# Tuning an antibody Fv against an ArnR1-like winged helix-turn-helix protein

The target is an ArnR1-like winged helix-turn-helix domain-containing protein from Archaeoglobi.

Target sequence: MEYGSIATNPNKMKLVQIIAKKEQNLENLAKKIRMPVQTAKSLLEELMEEGLIIKEGEVYKLSEKGEKAIKEIGEFKASV

Starting heavy chain (HC) and light chain (LC), each numbered sequentially: VH: QVQLQQSGPGLVKPSGTLSLTCAVSGASFTDGLGWSWVRQSPGRGLEWIGGIDTDLDTTYSPSLKSRVTMSVDQPKNQFSLHLTSVTAADTAVYYCARREVGLGYWGQGTLVTVSS VL: DIQLTQSPSSLSVSVGDRVTITCRASQAISNRFAWYQQKPGKAPKLLLYAVSNLYSGVPSRFSGSGSGTDFTLTISSLQPEDFATYYCQHYSSLIFFGGGTKVEIK

This is the structural model for those sequences.
Amino acid sequence: MEYGSIATNPNKMKLVQIIAKKEQNLENLAKKIRMPVQTAKSLLEELMEEGLIIKEGEVYKLSEKGEKAIKEIGEFKASV
Amino acid sequence: QVQLQQSGPGLVKPSGTLSLTCAVSGASFTDGLGWSWVRQSPGRGLEWIGGIDTDLDTTYSPSLKSRVTMSVDQPKNQFSLHLTSVTAADTAVYYCARREVGLGYWGQGTLVTVSS
Amino acid sequence: DIQLTQSPSSLSVSVGDRVTITCRASQAISNRFAWYQQKPGKAPKLLLYAVSNLYSGVPSRFSGSGSGTDFTLTISSLQPEDFATYYCQHYSSLIFFGGGTKVEIK
Repeated sequence: MEYGSIATNPNKMKLVQIIAKKEQNLENLAKKIRMPVQTAKSLLEELMEEGLIIKEGEVYKLSEKGEKAIKEIGEFKASV
Repeated sequence: QVQLQQSGPGLVKPSGTLSLTCAVSGASFTDGLGWSWVRQSPGRGLEWIGGIDTDLDTTYSPSLKSRVTMSVDQPKNQFSLHLTSVTAADTAVYYCARREVGLGYWGQGTLVTVSS
Repeated sequence: DIQLTQSPSSLSVSVGDRVTITCRASQAISNRFAWYQQKPGKAPKLLLYAVSNLYSGVPSRFSGSGSGTDFTLTISSLQPEDFATYYCQHYSSLIFFGGGTKVEIK
């Protein structure tokens, strides 16, 4: 809801959730979401621009905003 | 509203297999990030045993890895722990837990005693 | 393996006191760090996640800080219901718990 891009983009939502389970590199993320590497990279760059994830070295991690977003998404699903 | 209900025997013979099941209501398997088993004893405190995520990837504590397996029955919304070759050192209260960010939802706990 | 060492192991305090509990990791760890409260006969309850974020329903008198190897839980004004044992946790691909800190009301 307040994290609008992931609320309306299932692939972005899935990427954020996969990163929340385990911080990992581009190749692993692309495999998990079953996308070509360049497509996954583009989505990850959009998520970084939105401030939901960060990259440290080769590894993608949730930002503080991303950690709150995952918590709020979990609360929304549990309340439905 | 999310509830974790544990079941399984509370007494296990030495060298036997400890088996516990955690049934989840109020949420589906895919709504969180995964499931864990944690145990607690006076001598060891809280000890994470292992977990299985919503992609069915398992990770086990290195100290227990050779004796532990976990499984998920998604249609029943249940997950299970099996610990083999138990000794008195495995006597503890066992908890299942659901990961949301940390372990936000916990079962009621099951005291498992390993005794002849 | 990562070891989490909590201090103190126990403390006696009065209602209204500011309580500080520390947790030290044996090596630098990420901000995937949590605190739990446990009362006798009950499962632990999640208080804080990602170092400083309050979990749902947790009173604002609880706060967390730290990075690297040193992490702190603070209770700004202890209430009678805060008598409990507190555990720190690192929740990366493996999960490690601290040994606990028992907070007793004097």

All structures and binding effects here are computed, not measured.

## The heavy-chain loops and light-chain framework

The first mutant combines L to I at HC position 33, T to D at HC position 59 and Y to F at LC position 49. The model expects binding to rise sharply, making this the incumbent, the design to beat.

In CDR-H1, HC I33 keeps the packing on target A20 and K21 and adds Q17. In CDR-H2, HC D59 forms a salt bridge with target K21, where threonine had no steady contact. Framework residue LC F49 packs on target E67 as well as K71. Extra packing and charge pairing are both plausible gains, but this mutant cannot separate them.

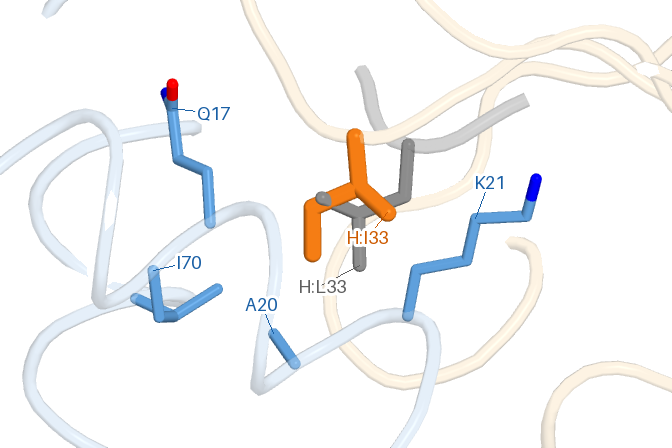
L to I at HC position 33 near target Q17, A20, K21 and I70, with the old side chain gray, the new one orange and the target blue. The close-ups each come from a single predicted structure, whose polar contacts are dashed; a bond that most other predictions lack is treated as absent in the text.

Should D to Q at HC position 57 be made, predicted recognition of the target will deteriorate badly. The CDR-H2 aspartate forms a salt bridge with target K32, which neutral glutamine cannot reproduce. The mutant has no reliable pose, so blaming the lost charge is an inference.

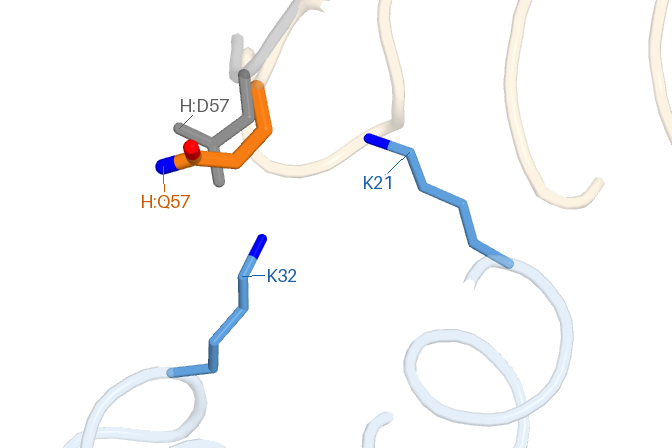
D to Q at HC position 57, laid onto the earlier design's pose, with target K21 and K32.

## The light-chain loops

Versus the incumbent, the mutant with S to G at LC position 93 is probably the stronger binder, and it takes over. This CDR-L3 residue stops packing on target K22 but keeps its backbone hydrogen bond with K21. In CDR-L1, LC S30 gains a hydrogen bond to target E23 and LC R32 packs on it, although LC Y91 loses its bond to target E67. Glycine's flexibility may let the loops settle more comfortably.

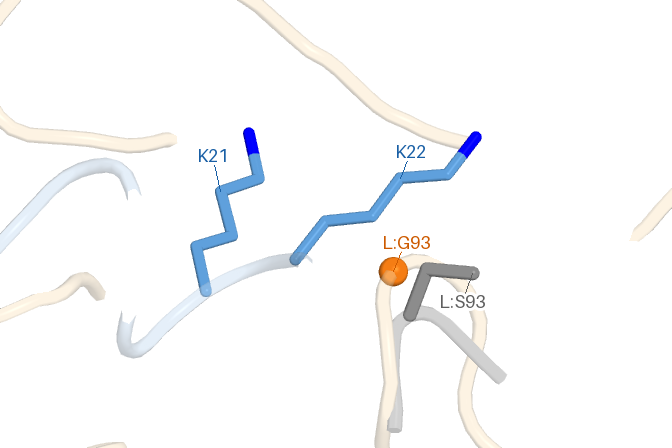
S to G at LC position 93, with target K21 and K22.

The predicted effect on affinity of V to I at LC position 51 is detrimental. Neither residue makes steady target contact from this CDR-L2 site, so any effect is presumably indirect. HC R99 loses its hydrogen bond to the backbone of target K21 and sits near that lysine's positive charge, which may be unfavorable.

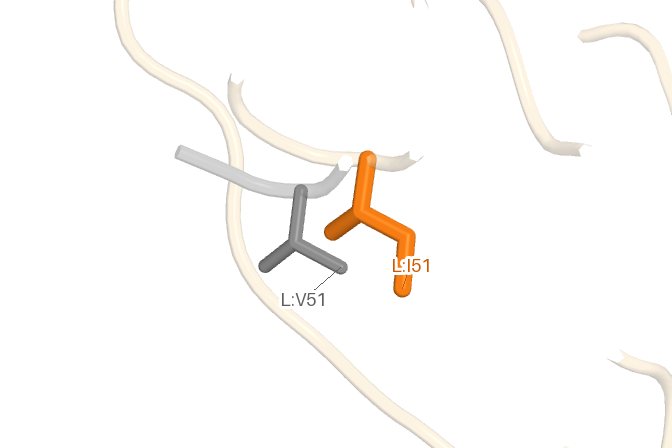
V to I at LC position 51, with no target residue close enough to be drawn.

The mutant with S to Y at LC position 92 probably binds far less strongly. The CDR-L3 serine hydrogen-bonds to target E23, whereas tyrosine packs on K21, K22 and E23 and bonds to the E23 backbone. Meanwhile, HC D53 loses its salt bridge with target K32, and HC V101 leaves target I70. The ring may win local contacts by pushing the rest of the interface out of place.

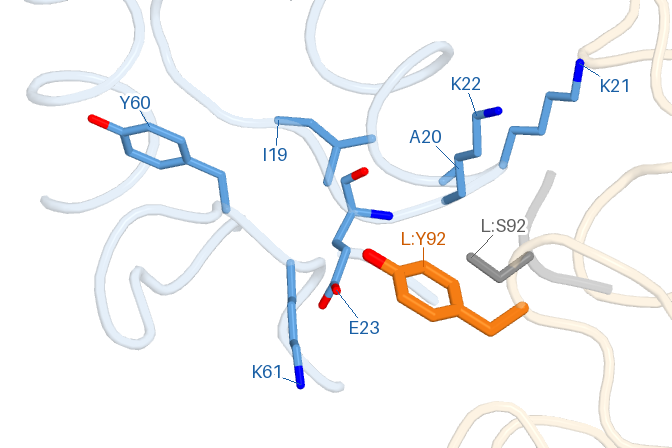
S to Y at LC position 92, with target I19 through E23, Y60 and K61.

For S to W at LC position 30, the model expects binding to hold, so the incumbent stays. This CDR-L1 site trades a hydrogen bond to target E23 for packing on target K61. Either the exchange is about even or neither contact matters much.

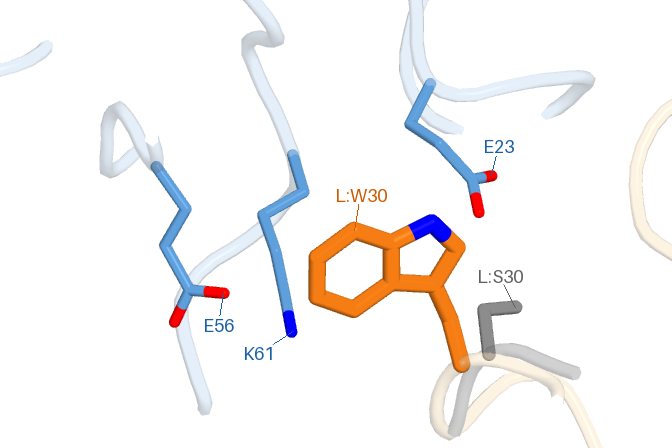
S to W at LC position 30, with target E23, E56 and K61.

Should N to E at LC position 31 be made, predicted recognition will continue essentially unaltered. Neither side chain engages the target steadily, so the added charge has no evident partner. The swap is not kept.

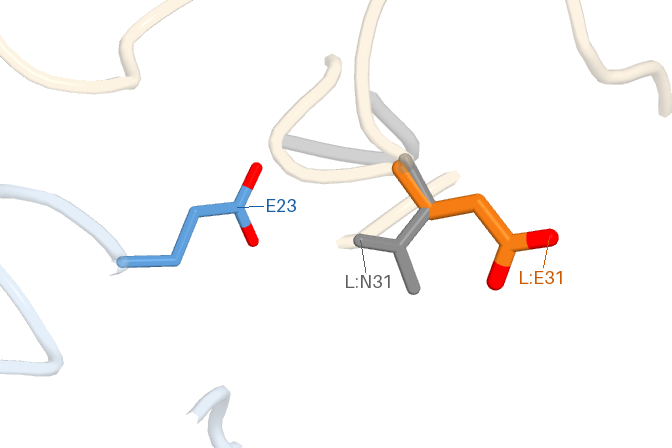
N to E at LC position 31, with target E23.

## CDR-H1, CDR-H3 and CDR-L1

Versus the incumbent, a mutant combining I to V at HC position 33, R to D at HC position 98 and G to D at LC position 93 is probably a much weaker binder.

In the incumbent, HC I33 packs on target Q17, A20, K21 and I70, HC R98 in CDR-H3 hydrogen-bonds to the target G74 backbone, and LC G93 pairs with the target K21 backbone. The swaps shorten a packing group, reverse a charge and restrict a flexible backbone. The model cannot place this mutant with confidence, and no single swap can be blamed.

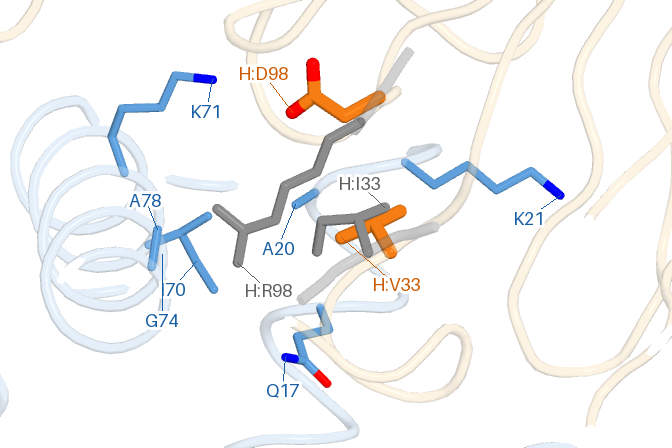
I to V at HC position 33 and R to D at HC position 98, with target Q17, A20, K21, I70, K71, G74 and A78.

Taken together, G to N at HC position 26, Y to S at HC position 105 and R to S at LC position 32 have a strongly detrimental predicted effect on affinity.

HC position 26 only grazes the target with either residue, while HC S105 gives up the tyrosine's packing on target A78. LC R32 forms a salt bridge with target E67, hydrogen-bonds to the A20 backbone and packs on A20 and E23, but serine merely brushes E67. Either shortened side chain could contribute to the loss.

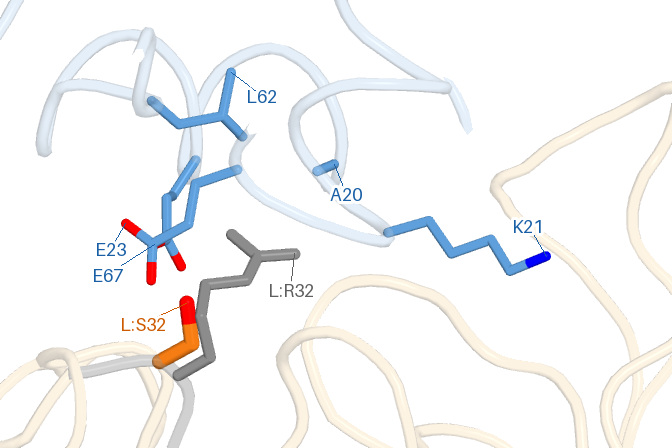
R to S at LC position 32, with target A20, K21, E23, L62 and E67.

The mutant reverting I to L at HC position 33 probably binds far less strongly. Leucine still packs on target Q17 and K21 but loses A20 and I70, and the salt bridge from HC D59 to target K21 disappears too. This isolates a swap from the first mutant. The two side chains are isomers, so shape is the likely explanation: branching nearer the backbone seems to suit this helical surface.

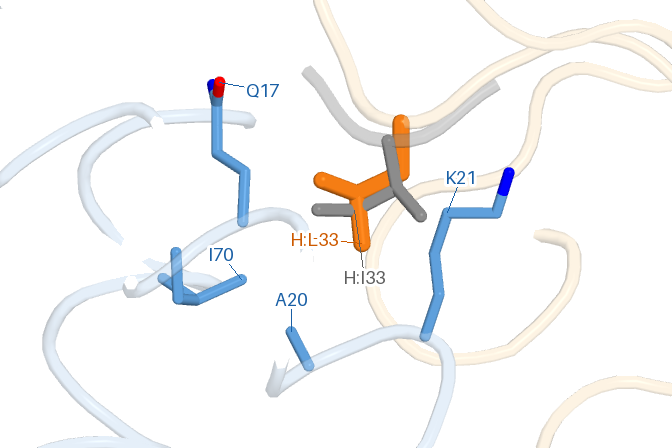
I to L at HC position 33, with target Q17, A20, K21 and I70.

For R to S at HC position 98, the model expects binding to fall steeply. Serine does not reach the target G74 backbone, and its CDR-H3 neighbors HC R99 and V101 lose their contacts with target K21 and I70, respectively. The long arginine may help position the whole loop, which would also fit the earlier mutant carrying aspartate here.

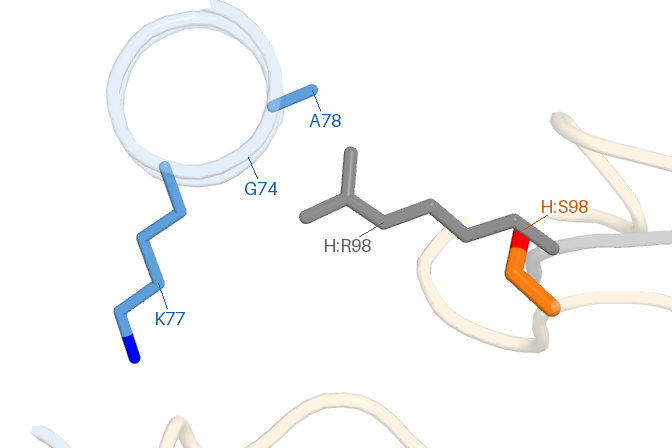
R to S at HC position 98, with target G74, K77 and A78.

Should R to N at LC position 32 be made alone, predicted recognition will deteriorate greatly. Asparagine makes only glancing contact with target A20 and E67, losing both the backbone hydrogen bond and the salt bridge. Like serine before it, it is short and neutral, which suggests that the site needs arginine's reach and charge.

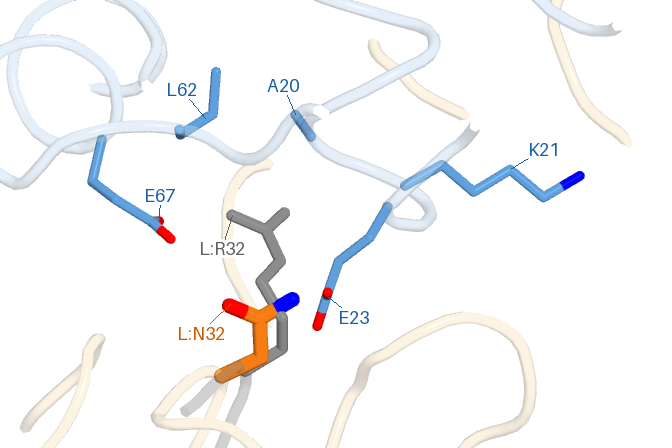
R to N at LC position 32, with target A20, K21, E23, L62 and E67.

## CDR-H1 and CDR-L3

Versus the incumbent, the mutant with G to F at HC position 32 is probably the stronger binder, and it becomes the new incumbent. The CDR-H1 glycine hardly reaches target Q17, while phenylalanine packs on Q17, I70, I73, G74 and K77. The ring appears to fill vacant, largely nonpolar space between helices, outweighing the contact that HC I33 loses with target I70.

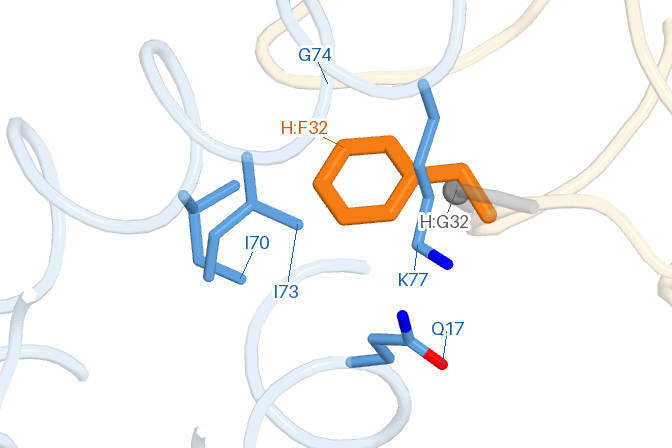
G to F at HC position 32, with target Q17, I70, I73, G74 and K77.

The predicted effect on affinity of D to P at HC position 31 is strongly detrimental. The aspartate only skims target K77, whereas proline packs on M13 and Q17. Next door, HC F32 shifts from target G74 and K77 toward M13 and V16, and HC V2 loses its backbone hydrogen bond with target A78. Rigid proline may redirect CDR-H1 and pull the ring from its seat.

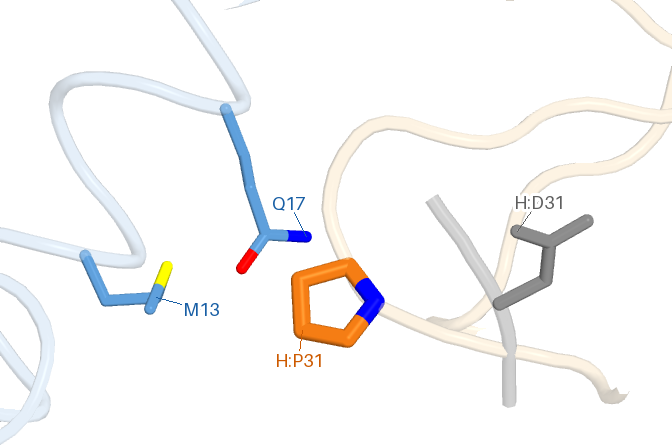
D to P at HC position 31, with the old binder laid onto the new pose, beside target M13 and Q17.

The mutant with S to L at LC position 92 probably binds far less strongly. Leucine packs on target E23 but cannot replace the serine's hydrogen bond to it. HC R99 also loses its bond to the target K21 backbone. Together with the tyrosine result, this suggests that the site prefers a small polar side chain.

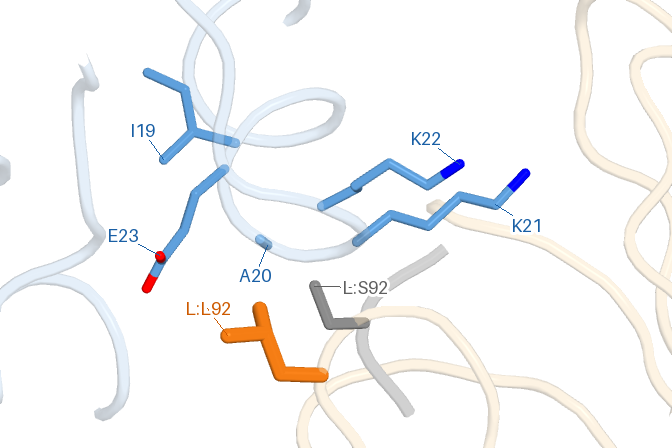
S to L at LC position 92, with target I19 through E23.

## The whole interface

The best design carries HC F32, I33 and D59 with LC F49 and G93, and is predicted to bind far better than the start.

Final sequences: VH: QVQLQQSGPGLVKPSGTLSLTCAVSGASFTDFIGWSWVRQSPGRGLEWIGGIDTDLDTDYSPSLKSRVTMSVDQPKNQFSLHLTSVTAADTAVYYCARREVGLGYWGQGTLVTVSS VL: DIQLTQSPSSLSVSVGDRVTITCRASQAISNRFAWYQQKPGKAPKLLLFAVSNLYSGVPSRFSGSGSGTDFTLTISSLQPEDFATYYCQHYSGLIFFGGGTKVEIK

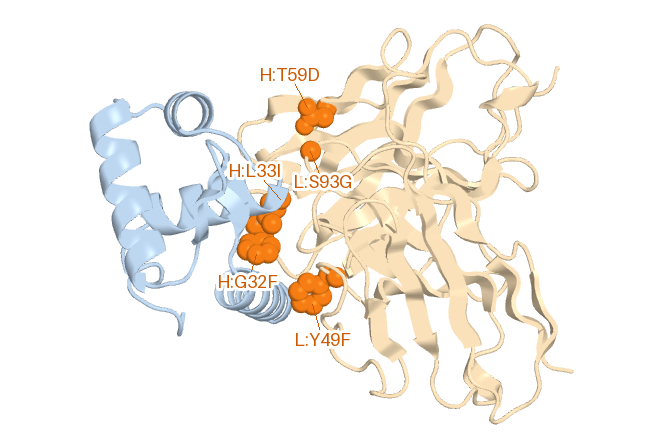
The final complex, with the target pale blue, the binder pale orange and side chains that differ from the start as orange spheres.

The predictions favor an aromatic ring at HC position 32, against target I70, I73 and G74, with isoleucine rather than leucine beside it at HC position 33. They favor an acidic CDR-H2 facing target K14, K21 and K32. The clearest evidence is for HC D57, since HC D59, like LC F49, was introduced only in combination.

They also favor long arginines at HC position 98, reaching the target G74 backbone, and at LC position 32, spanning target A20 and E67. Along target K21 to E23, CDR-L3 does best with small residues: serine at LC position 92 and glycine at 93. LC positions 30 and 31 tolerate the swaps tried.

The changes to avoid are shortening those arginines, neutralizing HC D57, adding bulk at LC positions 51 or 92, and placing proline at HC position 31. A new contact seems to help only when the surrounding interface stays largely in place.